# Fitting a minibinder to an FAD/NAD(P)-binding protein

A phenylalanine on one of the target's strands sits surrounded by side chains from the binder's helices. It belongs to an FAD/NAD(P)-binding domain-containing protein from Gammaproteobacteria, and its partner is a 78-residue minibinder. All the structures and binding outcomes here are computed, and none has been measured.

Target sequence: MHTTTHTLIIGGGFAGATVAQTLEKSNIATTLIDRKDYFEVTMATLRNVADFEKVQNSPRIHYSDFLTGAFIQGNVSELTETTAVLENGDTVSFEQAIIATGSSYPSFSVAKSNQAFSLEARNEEIKTASQALAKATSVLVIGAGAVGVELAGDIAYSHPNIKVTLADAAETILASYSAKTQRKATEQLKALGVNIETNRLYQEQDGVYVDKNTGDQLNVDMTYVAIGVKANSDFMKPKLNDALTERGFIKVDDHFQVQGTTSLWAIGDVADLKDLKLAATAIPQGNELAANLIAKQQGKKTKAHKPMAEMGLIPIGQKNGVAQIPLFGTVTWKRLIDFKNKDLLIGYVFKGLGIK

Starting binder: MTDAEYAAEVRRRYPGMTVEDKVRAFVDLLWRYRYSDDPAERRAAVAAMVDVGYELDIPGPEESAATLRRVRREYVDA

In silico complex, binder last:
Amino acid sequence: MHTTTHTLIIGGGFAGATVAQTLEKSNIATTLIDRKDYFEVTMATLRNVADFEKVQNSPRIHYSDFLTGAFIQGNVSELTETTAVLENGDTVSFEQAIIATGSSYPSFSVAKSNQAFSLEARNEEIKTASQALAKATSVLVIGAGAVGVELAGDIAYSHPNIKVTLADAAETILASYSAKTQRKATEQLKALGVNIETNRLYQEQDGVYVDKNTGDQLNVDMTYVAIGVKANSDFMKPKLNDALTERGFIKVDDHFQVQGTTSLWAIGDVADLKDLKLAATAIPQGNELAANLIAKQQGKKTKAHKPMAEMGLIPIGQKNGVAQIPLFGTVTWKRLIDFKNKDLLIGYVFKGLGIK
Amino acid sequence: MTDAEYAAEVRRRYPGMTVEDKVRAFVDLLWRYRYSDDPAERRAAVAAMVDVGYELDIPGPEESAATLRRVRREYVDA
Repeated sequence: MHTTTHTLIIGGGFAGATVAQTLEKSNIATTLIDRKDYFEVTMATLRNVADFEKVQNSPRIHYSDFLTGAFIQGNVSELTETTAVLENGDTVSFEQAIIATGSSYPSFSVAKSNQAFSLEARNEEIKTASQALAKATSVLVIGAGAVGVELAGDIAYSHPNIKVTLADAAETILASYSAKTQRKATEQLKALGVNIETNRLYQEQDGVYVDKNTGDQLNVDMTYVAIGVKANSDFMKPKLNDALTERGFIKVDDHFQVQGTTSLWAIGDVADLKDLKLAATAIPQGNELAANLIAKQQGKKTKAHKPMAEMGLIPIGQKNGVAQIPLFGTVTWKRLIDFKNKDLLIGYVFKGLGIK
Repeated sequence: MTDAEYAAEVRRRYPGMTVEDKVRAFVDLLWRYRYSDDPAERRAAVAAMVDVGYELDIPGPEESAATLRRVRREYVDA
């Protein structure tokens, strides 16, 4: 099959769904391709696993229920400046394409699934993971970035009888954040009983985790590996490999244009940007790119992207958290923290995408 | 004037906003601050962010109120 579209969007995460909906509001026709048939508020899945009953609003919605433009469920295997080739041999021709395929944890499917491409299968996958966690007596979380901190906090809050260890190779948790954010997060995690181990490089050897720095072993019932993200860019290797970094991130300029191309753009976790790789940065990138593409079509001035490396809103358990905000630094504003803890921003994100 | 009195005054100026409305406004103001070339627009955006911050913090710990006062002093009153 051969399809033609003005703007092709590859990947329907926070950045891709945002740019698709924003372009459609300005009457630029889009087609979105994703392997999944559903959009997912991925930061909500961590609490979904730790406390299955607490996530009252579903963090998932079918693309067909909200996208204004066209949707194709498929997996892109090859990309040129004019054509995407799907694994099934179908092709999509385009005037321009936006790559928003994100990143994946190789060994941590709870955050993003590598197997469940229907909404129903994903719901069952999360339910099964939650049931397995409920049987554990000890847990190791490897990686103390925002994802690891949130997961460790949620497990400790919902399962006080589980011994939770949060480990990172760095000297601190949340190494990309300010020292004040690190201290406040540490205090809140410790208050939940989380055991924090810094300067620990745990790696699997024969079914157990061994700290490479000391040789110490840690036997636990479950381990979550919240490090080692892989950029989802393999479909570019056949024809566009020069646009990839050694680690597979897509090289872009300060307007998100893919290096060496005139018709390709990249946003979100897949792009080689200095932003923290979060929904909070991916959504603005989608809107900024949409605004620039609209402005370019109208012959108007575009704006260079300003990376956001110092912004986050990190829940720690269901009642606490810490935010880091430009100008203000580290804050623990109660209504802001409670607002995120209420539904993990599912409603906020959905409303921004035009979902009722 | 105490922080609580100031927050009450801010609330009187902005009736009927939900917490979601305040969060959206704060994000919009942050982007306006970051991308505007007009010093007066930048100052006004920060002043509005401080006001919204009082609404997002109250009742909050003294440390948070000190942050709001610092930003107002440094970016609005200077």

That phenylalanine is F328, which forms a hydrophobic patch with the target's I325, L327 and W333. Binder helices 3 and 4 gather around this patch, while helix 2 runs past it, reaching target F339 and Y348 at one end and E288 and K306 at the other. Throughout, residues numbered up to 78 are the binder's, and higher numbers are the target's.

## E55→D + D57→M

Compared with the starting design, E55→D + D57→M is predicted to enhance affinity for the target.

Both positions are in helix 3. The shorter D55 keeps the salt bridge to target R335, though its backbone hydrogen bond to that residue goes. M57 lies against W333, as the aspartate does, and the intervening L56 gains a backbone hydrogen bond with K334. Methionine is plausibly a better neighbour for an indole ring than a carboxylate is, but neither substitution is tested alone. Both are carried forward.

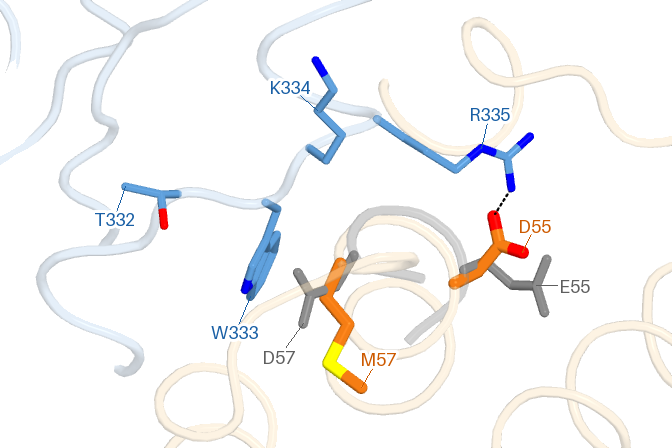
D57→M and E55→D beside target W333, K334 and R335, with old side chains in gray, new ones in orange and target residues in blue. Only one of the repeated predictions is pictured each time, with dashes for its possible hydrogen bonds; the text counts only contacts that most of the models share.

## F26→Y + R34→W

The change is F26→Y + R34→W, both in helix 2, and the predicted effect is a looser hold on the target.

F26 nestles among target I325, F328 and W333, whereas tyrosine loses touch with W333. Its hydroxyl may be unwelcome in such a greasy spot. W34 keeps arginine's hydrogen bonds with K306 and its contact with M308, but drops the bond to the P307 backbone. Either loss could matter, and the pair is set aside.

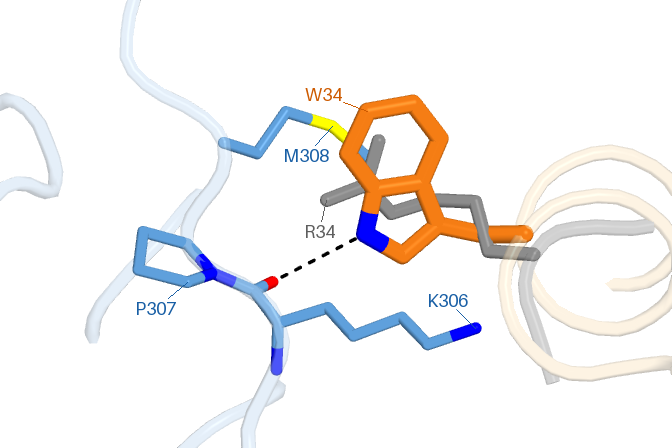
R34→W with target K306, P307 and M308.

## R34→Y + Y35→H

Honestly, the R34→Y + Y35→H variant looks like a wash in the predictions.

At this end of helix 2, Y34 trades hydrogen bonds with target K306 and P307 for a resting place on M308 and P326. H35 only grazes the surface, giving up tyrosine's bonds to E288 and the K306 backbone. These polar contacts may be worth little in competition with water, or the new packing may compensate. The best design so far is unchanged.

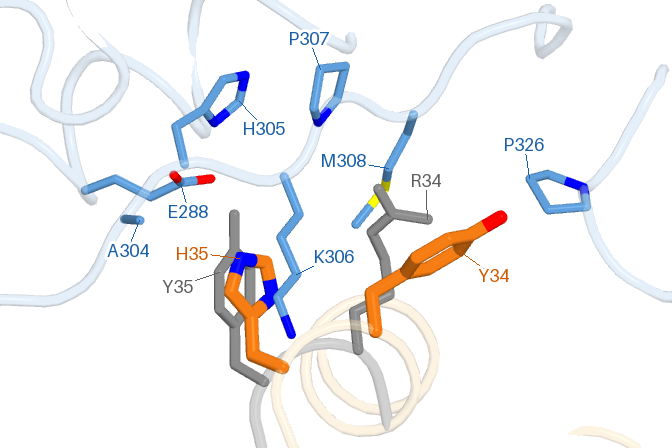
R34→Y and Y35→H with target E288, K306, M308 and P326.

## R24→V + V71→Y

Relative to the best design so far, R24→V + V71→Y is predicted to reduce affinity.

R24, in helix 2, lies along target Y348 and K351 and hydrogen-bonds to the Y348 backbone. Valine retains only the packing against Y348, and the nearby salt bridge from E20 shifts from K351 to K342. In helix 4, Y71 stays on F328 while adding packing and a hydrogen bond at L327. The losses around position 24 may outweigh those gains, or the larger ring may fit awkwardly. Neither substitution is kept.

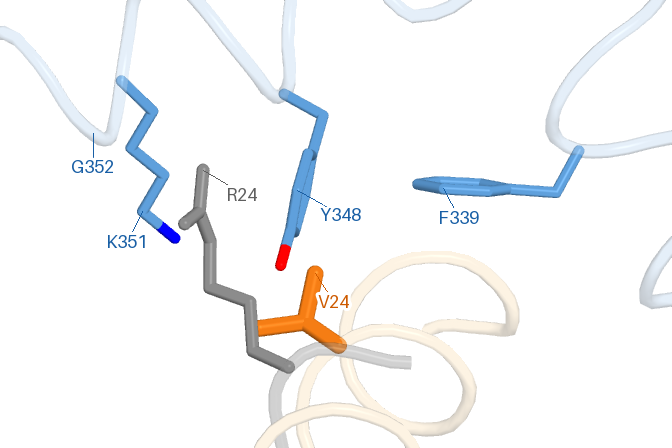
R24→V with target F339, Y348 and K351.

## V50→L + E63→W

With V50→L + E63→W, the binder's modelled hold becomes far looser.

Position 50, in helix 3, touches target F328 with either side chain. In helix 4, E63 forms salt bridges with K180 and K184, while tryptophan finds no lasting contact, and the whole binder shifts its pose. Losing an acid that tethers the helix to those lysines is the likeliest explanation, although this variant cannot separate the substitutions. It is discarded.

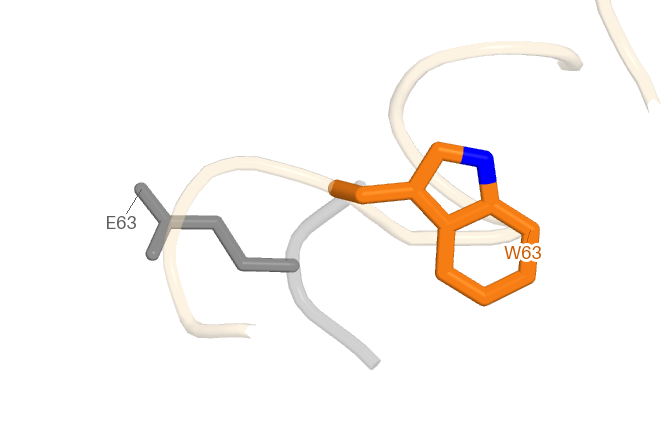
E63→W, with the old binder laid onto the new pose and no target residue near enough to draw.

## V46→Q + V71→G

The V46→Q + V71→G variant looks like a big step backward in computed affinity.

Q46 still meets target L327 from helix 3, but offers a polar amide to a hydrocarbon surface. G71 loses valine's contact with F328 and merely brushes L327. Glycine also tends to destabilize helices, so the pair probably weakens the hydrophobic cover over this patch and perhaps helix 4 itself. Both valines stay.

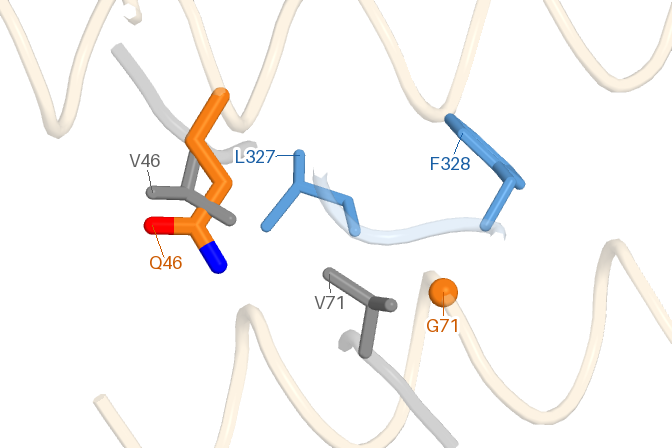
V71→G and V46→Q with target L327 and F328.

## E20→N + R70→Y

Against the best design so far, E20→N + R70→Y is predicted to preserve affinity.

In helix 2, N20 remains on target F339 but loses glutamate's contact with Y348 and its salt bridge to K351. In helix 4, R70 donates a hydrogen bond to the L327 backbone, while tyrosine has no consistent partner. These interactions seem dispensable, a reminder that a salt bridge in a structure need not contribute much. The variant is not adopted.

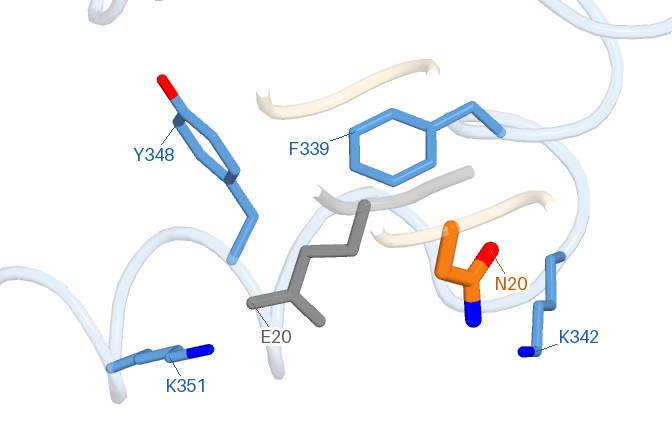
E20→N with target F339, K342, Y348 and K351.

## I58→G + S64→D

The change is I58→G + S64→D, and the predicted effect is a tighter hold on the target.

S64, in helix 4, hardly reaches target T332 and W333. Aspartate hydrogen-bonds to both the side chain and backbone of T332 and settles against W333. Loop position 58 only skims R335 before or after, but the backbone pairing next door rearranges: M57 takes over the bond with K334, and L56 gains one with L336.

A carboxylate suits the donors on T332, and glycine's flexibility may help the backbones align. Their separate contributions are unknown. Both join the best design so far.

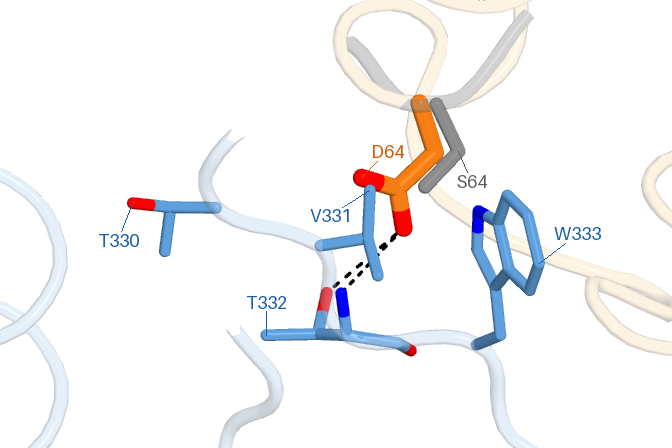
S64→D with target T330, V331, T332 and W333.

## V23→D + R24→L

In the predictions, V23→D + R24→L looks like a step backward.

These helix 2 residues face the target's aromatic F339 and Y348. D23 makes a salt bridge to K342 but leaves Y348, while L24 touches both rings and cannot supply arginine's hydrogen bond. Binder V19 and E20 also lose their packing on this patch. Disturbed coverage of the rings and the missing bond may together cost more than new salt bridges repay. The pair is dropped.

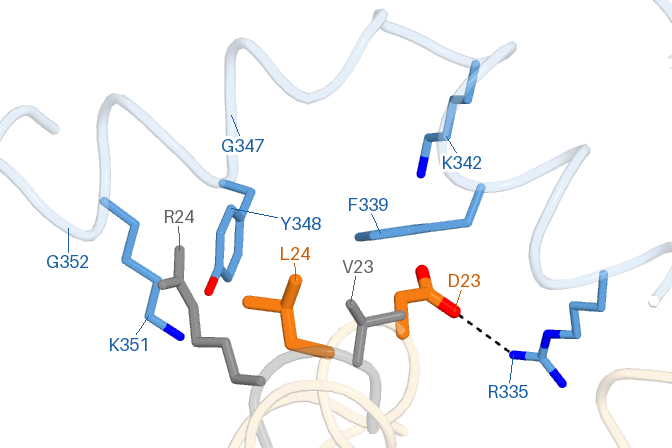
V23→D and R24→L with target F339, K342 and Y348.

## V19→Y + F26→A

Compared with the best design so far, V19→Y + F26→A is expected to lower affinity.

Near the start of helix 2, Y19 keeps the contact with target F339 and adds packing and a hydrogen bond at R335. A26, however, is too short to reach I325, F328 or W333. The likely lesson is that extra contacts at the rim do not make up for a hole in the centre. Neither substitution goes forward.

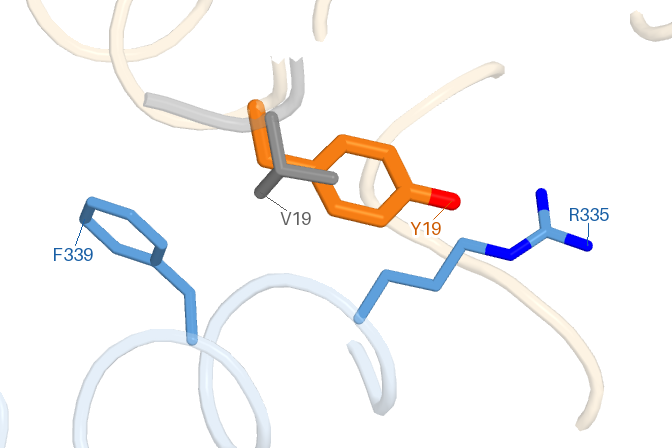
V19→Y with target R335 and F339.

## M57→R + D64→L

With M57→R + D64→L, the computed grip on the target loosens.

R57 preserves methionine's packing on target W333 and its backbone bond with K334, though it brings positive charge toward K334 and R335. Leucine's side chain cannot hydrogen-bond to T332, and it makes only glancing contact there and at W333. This fits a useful role for D64, but the arginine may share the blame. M57 and D64 remain.

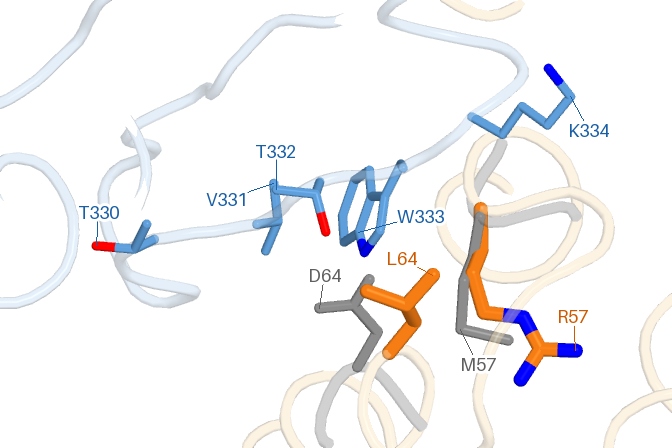
D64→L and M57→R with target T332, W333 and K334.

## E20→L + V50→L

Honestly, E20→L + V50→L looks like a draw in predicted affinity.

L20 gives up the salt bridge to target K351 but lies against that lysine, F339 and Y348. L50 keeps valine's contact with F328. Position 20 again appears tolerant, and the lack of any evident penalty here strengthens the suspicion that E63→W drives the large predicted loss in V50→L + E63→W. The best design so far stands.

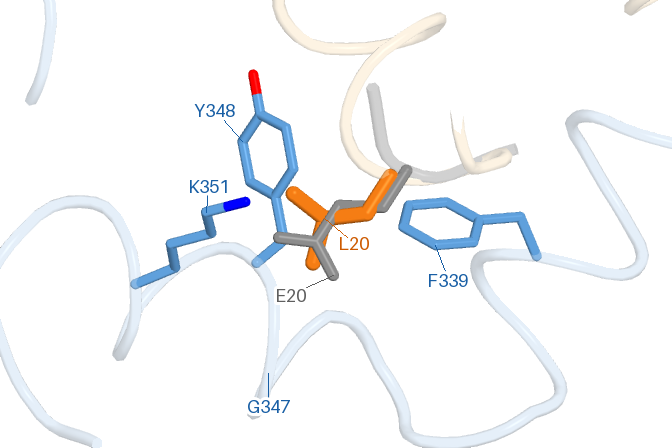
E20→L with target F339, Y348 and K351.

## F26→Y + L56→F

Next to the best design so far, F26→Y + L56→F is predicted to reduce affinity.

This time Y26 keeps all of phenylalanine's partners, so lost contact with target W333 cannot explain both tyrosine variants. A poorly accommodated hydroxyl could. F56 stays on W333 and adds packing against L336, but its backbone bond moves from L336 to K334, and M57 loses its own bond there. Farther off, W31 loses its hydrogen bond to E288. The bulkier ring at 56 may disturb the fit, though the contacts single out no cause. The pair is not kept.

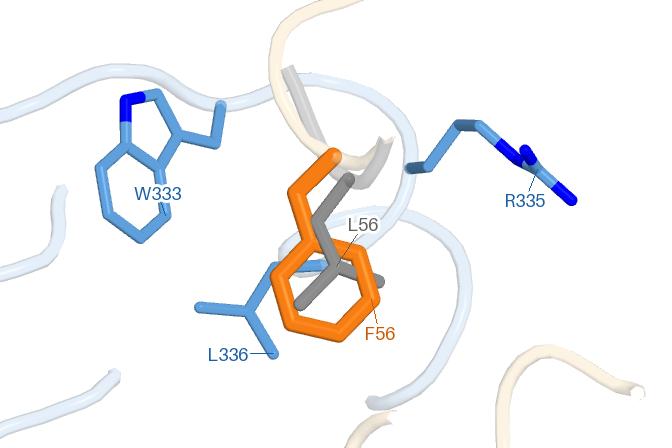
L56→F with target W333, R335 and L336.

## L56→A + M57→Q

The change is L56→A + M57→Q, and the predicted effect is a much looser hold.

A56 no longer reaches target W333, although it keeps the backbone bond with L336. Q57 still touches W333 and pairs with the backbone of K334 and R335. In helix 2, V19 and E20 slip off F339. Since backbone pairing survives, the thinner hydrophobic cover on W333 is a plausible cause. This variant is also set aside.

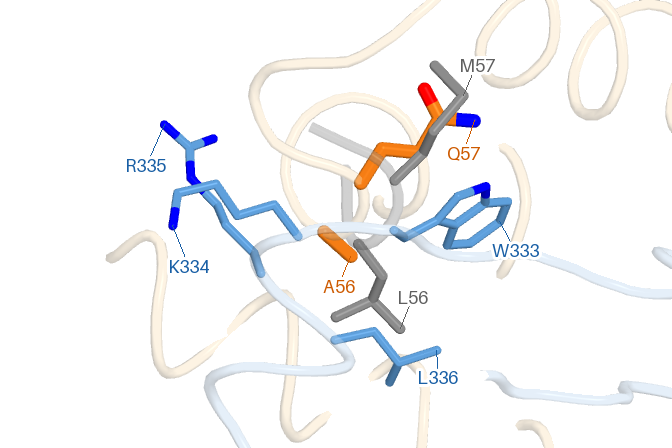
L56→A and M57→Q with target W333, K334, R335 and L336.

## The resulting design

The best design overall carries E55→D + D57→M + I58→G + S64→D. It is predicted to bind far better than the starting design, and its interface is modelled with confidence.

Final sequence: MTDAEYAAEVRRRYPGMTVEDKVRAFVDLLWRYRYSDDPAERRAAVAAMVDVGYDLMGPGPEEDAATLRRVRREYVDA

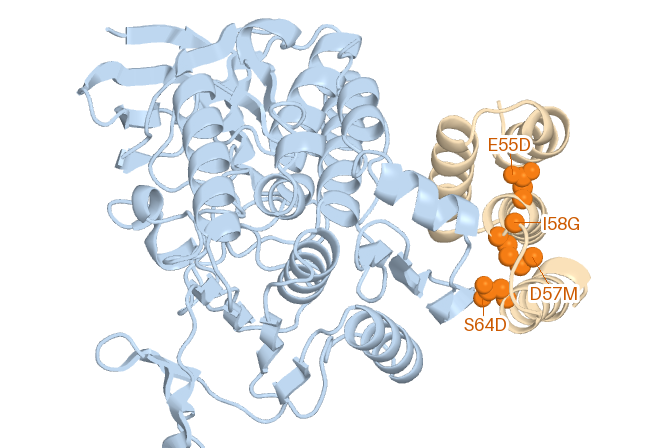
The whole final complex, with the target in pale blue, the binder in pale orange and side chains that differ from the start as orange spheres.

## What this target wants

Because every variant pairs two substitutions, preferences at single positions are inferences. The predictions favor close-fitting hydrophobic side chains around target F328 and W333: phenylalanine at binder position 26, leucine at 56, methionine at 57 and valine at 71. They also favor acids at 63, facing K180 and K184, and at 64, facing T332. Aspartate at 55 and glycine at 58 accompany the backbone pairing with K334 through L336. Over F339 and Y348, the preferred combination is valine at 23 with arginine at 24.

Positions 20, 34, 35, 50 and 70 appear more forgiving, at least in some combinations. The predictions argue against cutting 26, 56 or 71 down to a tiny residue, enlarging them to tyrosine or phenylalanine, putting polar groups at 23 or 46, and replacing R24, E63 or D64 with hydrophobic side chains.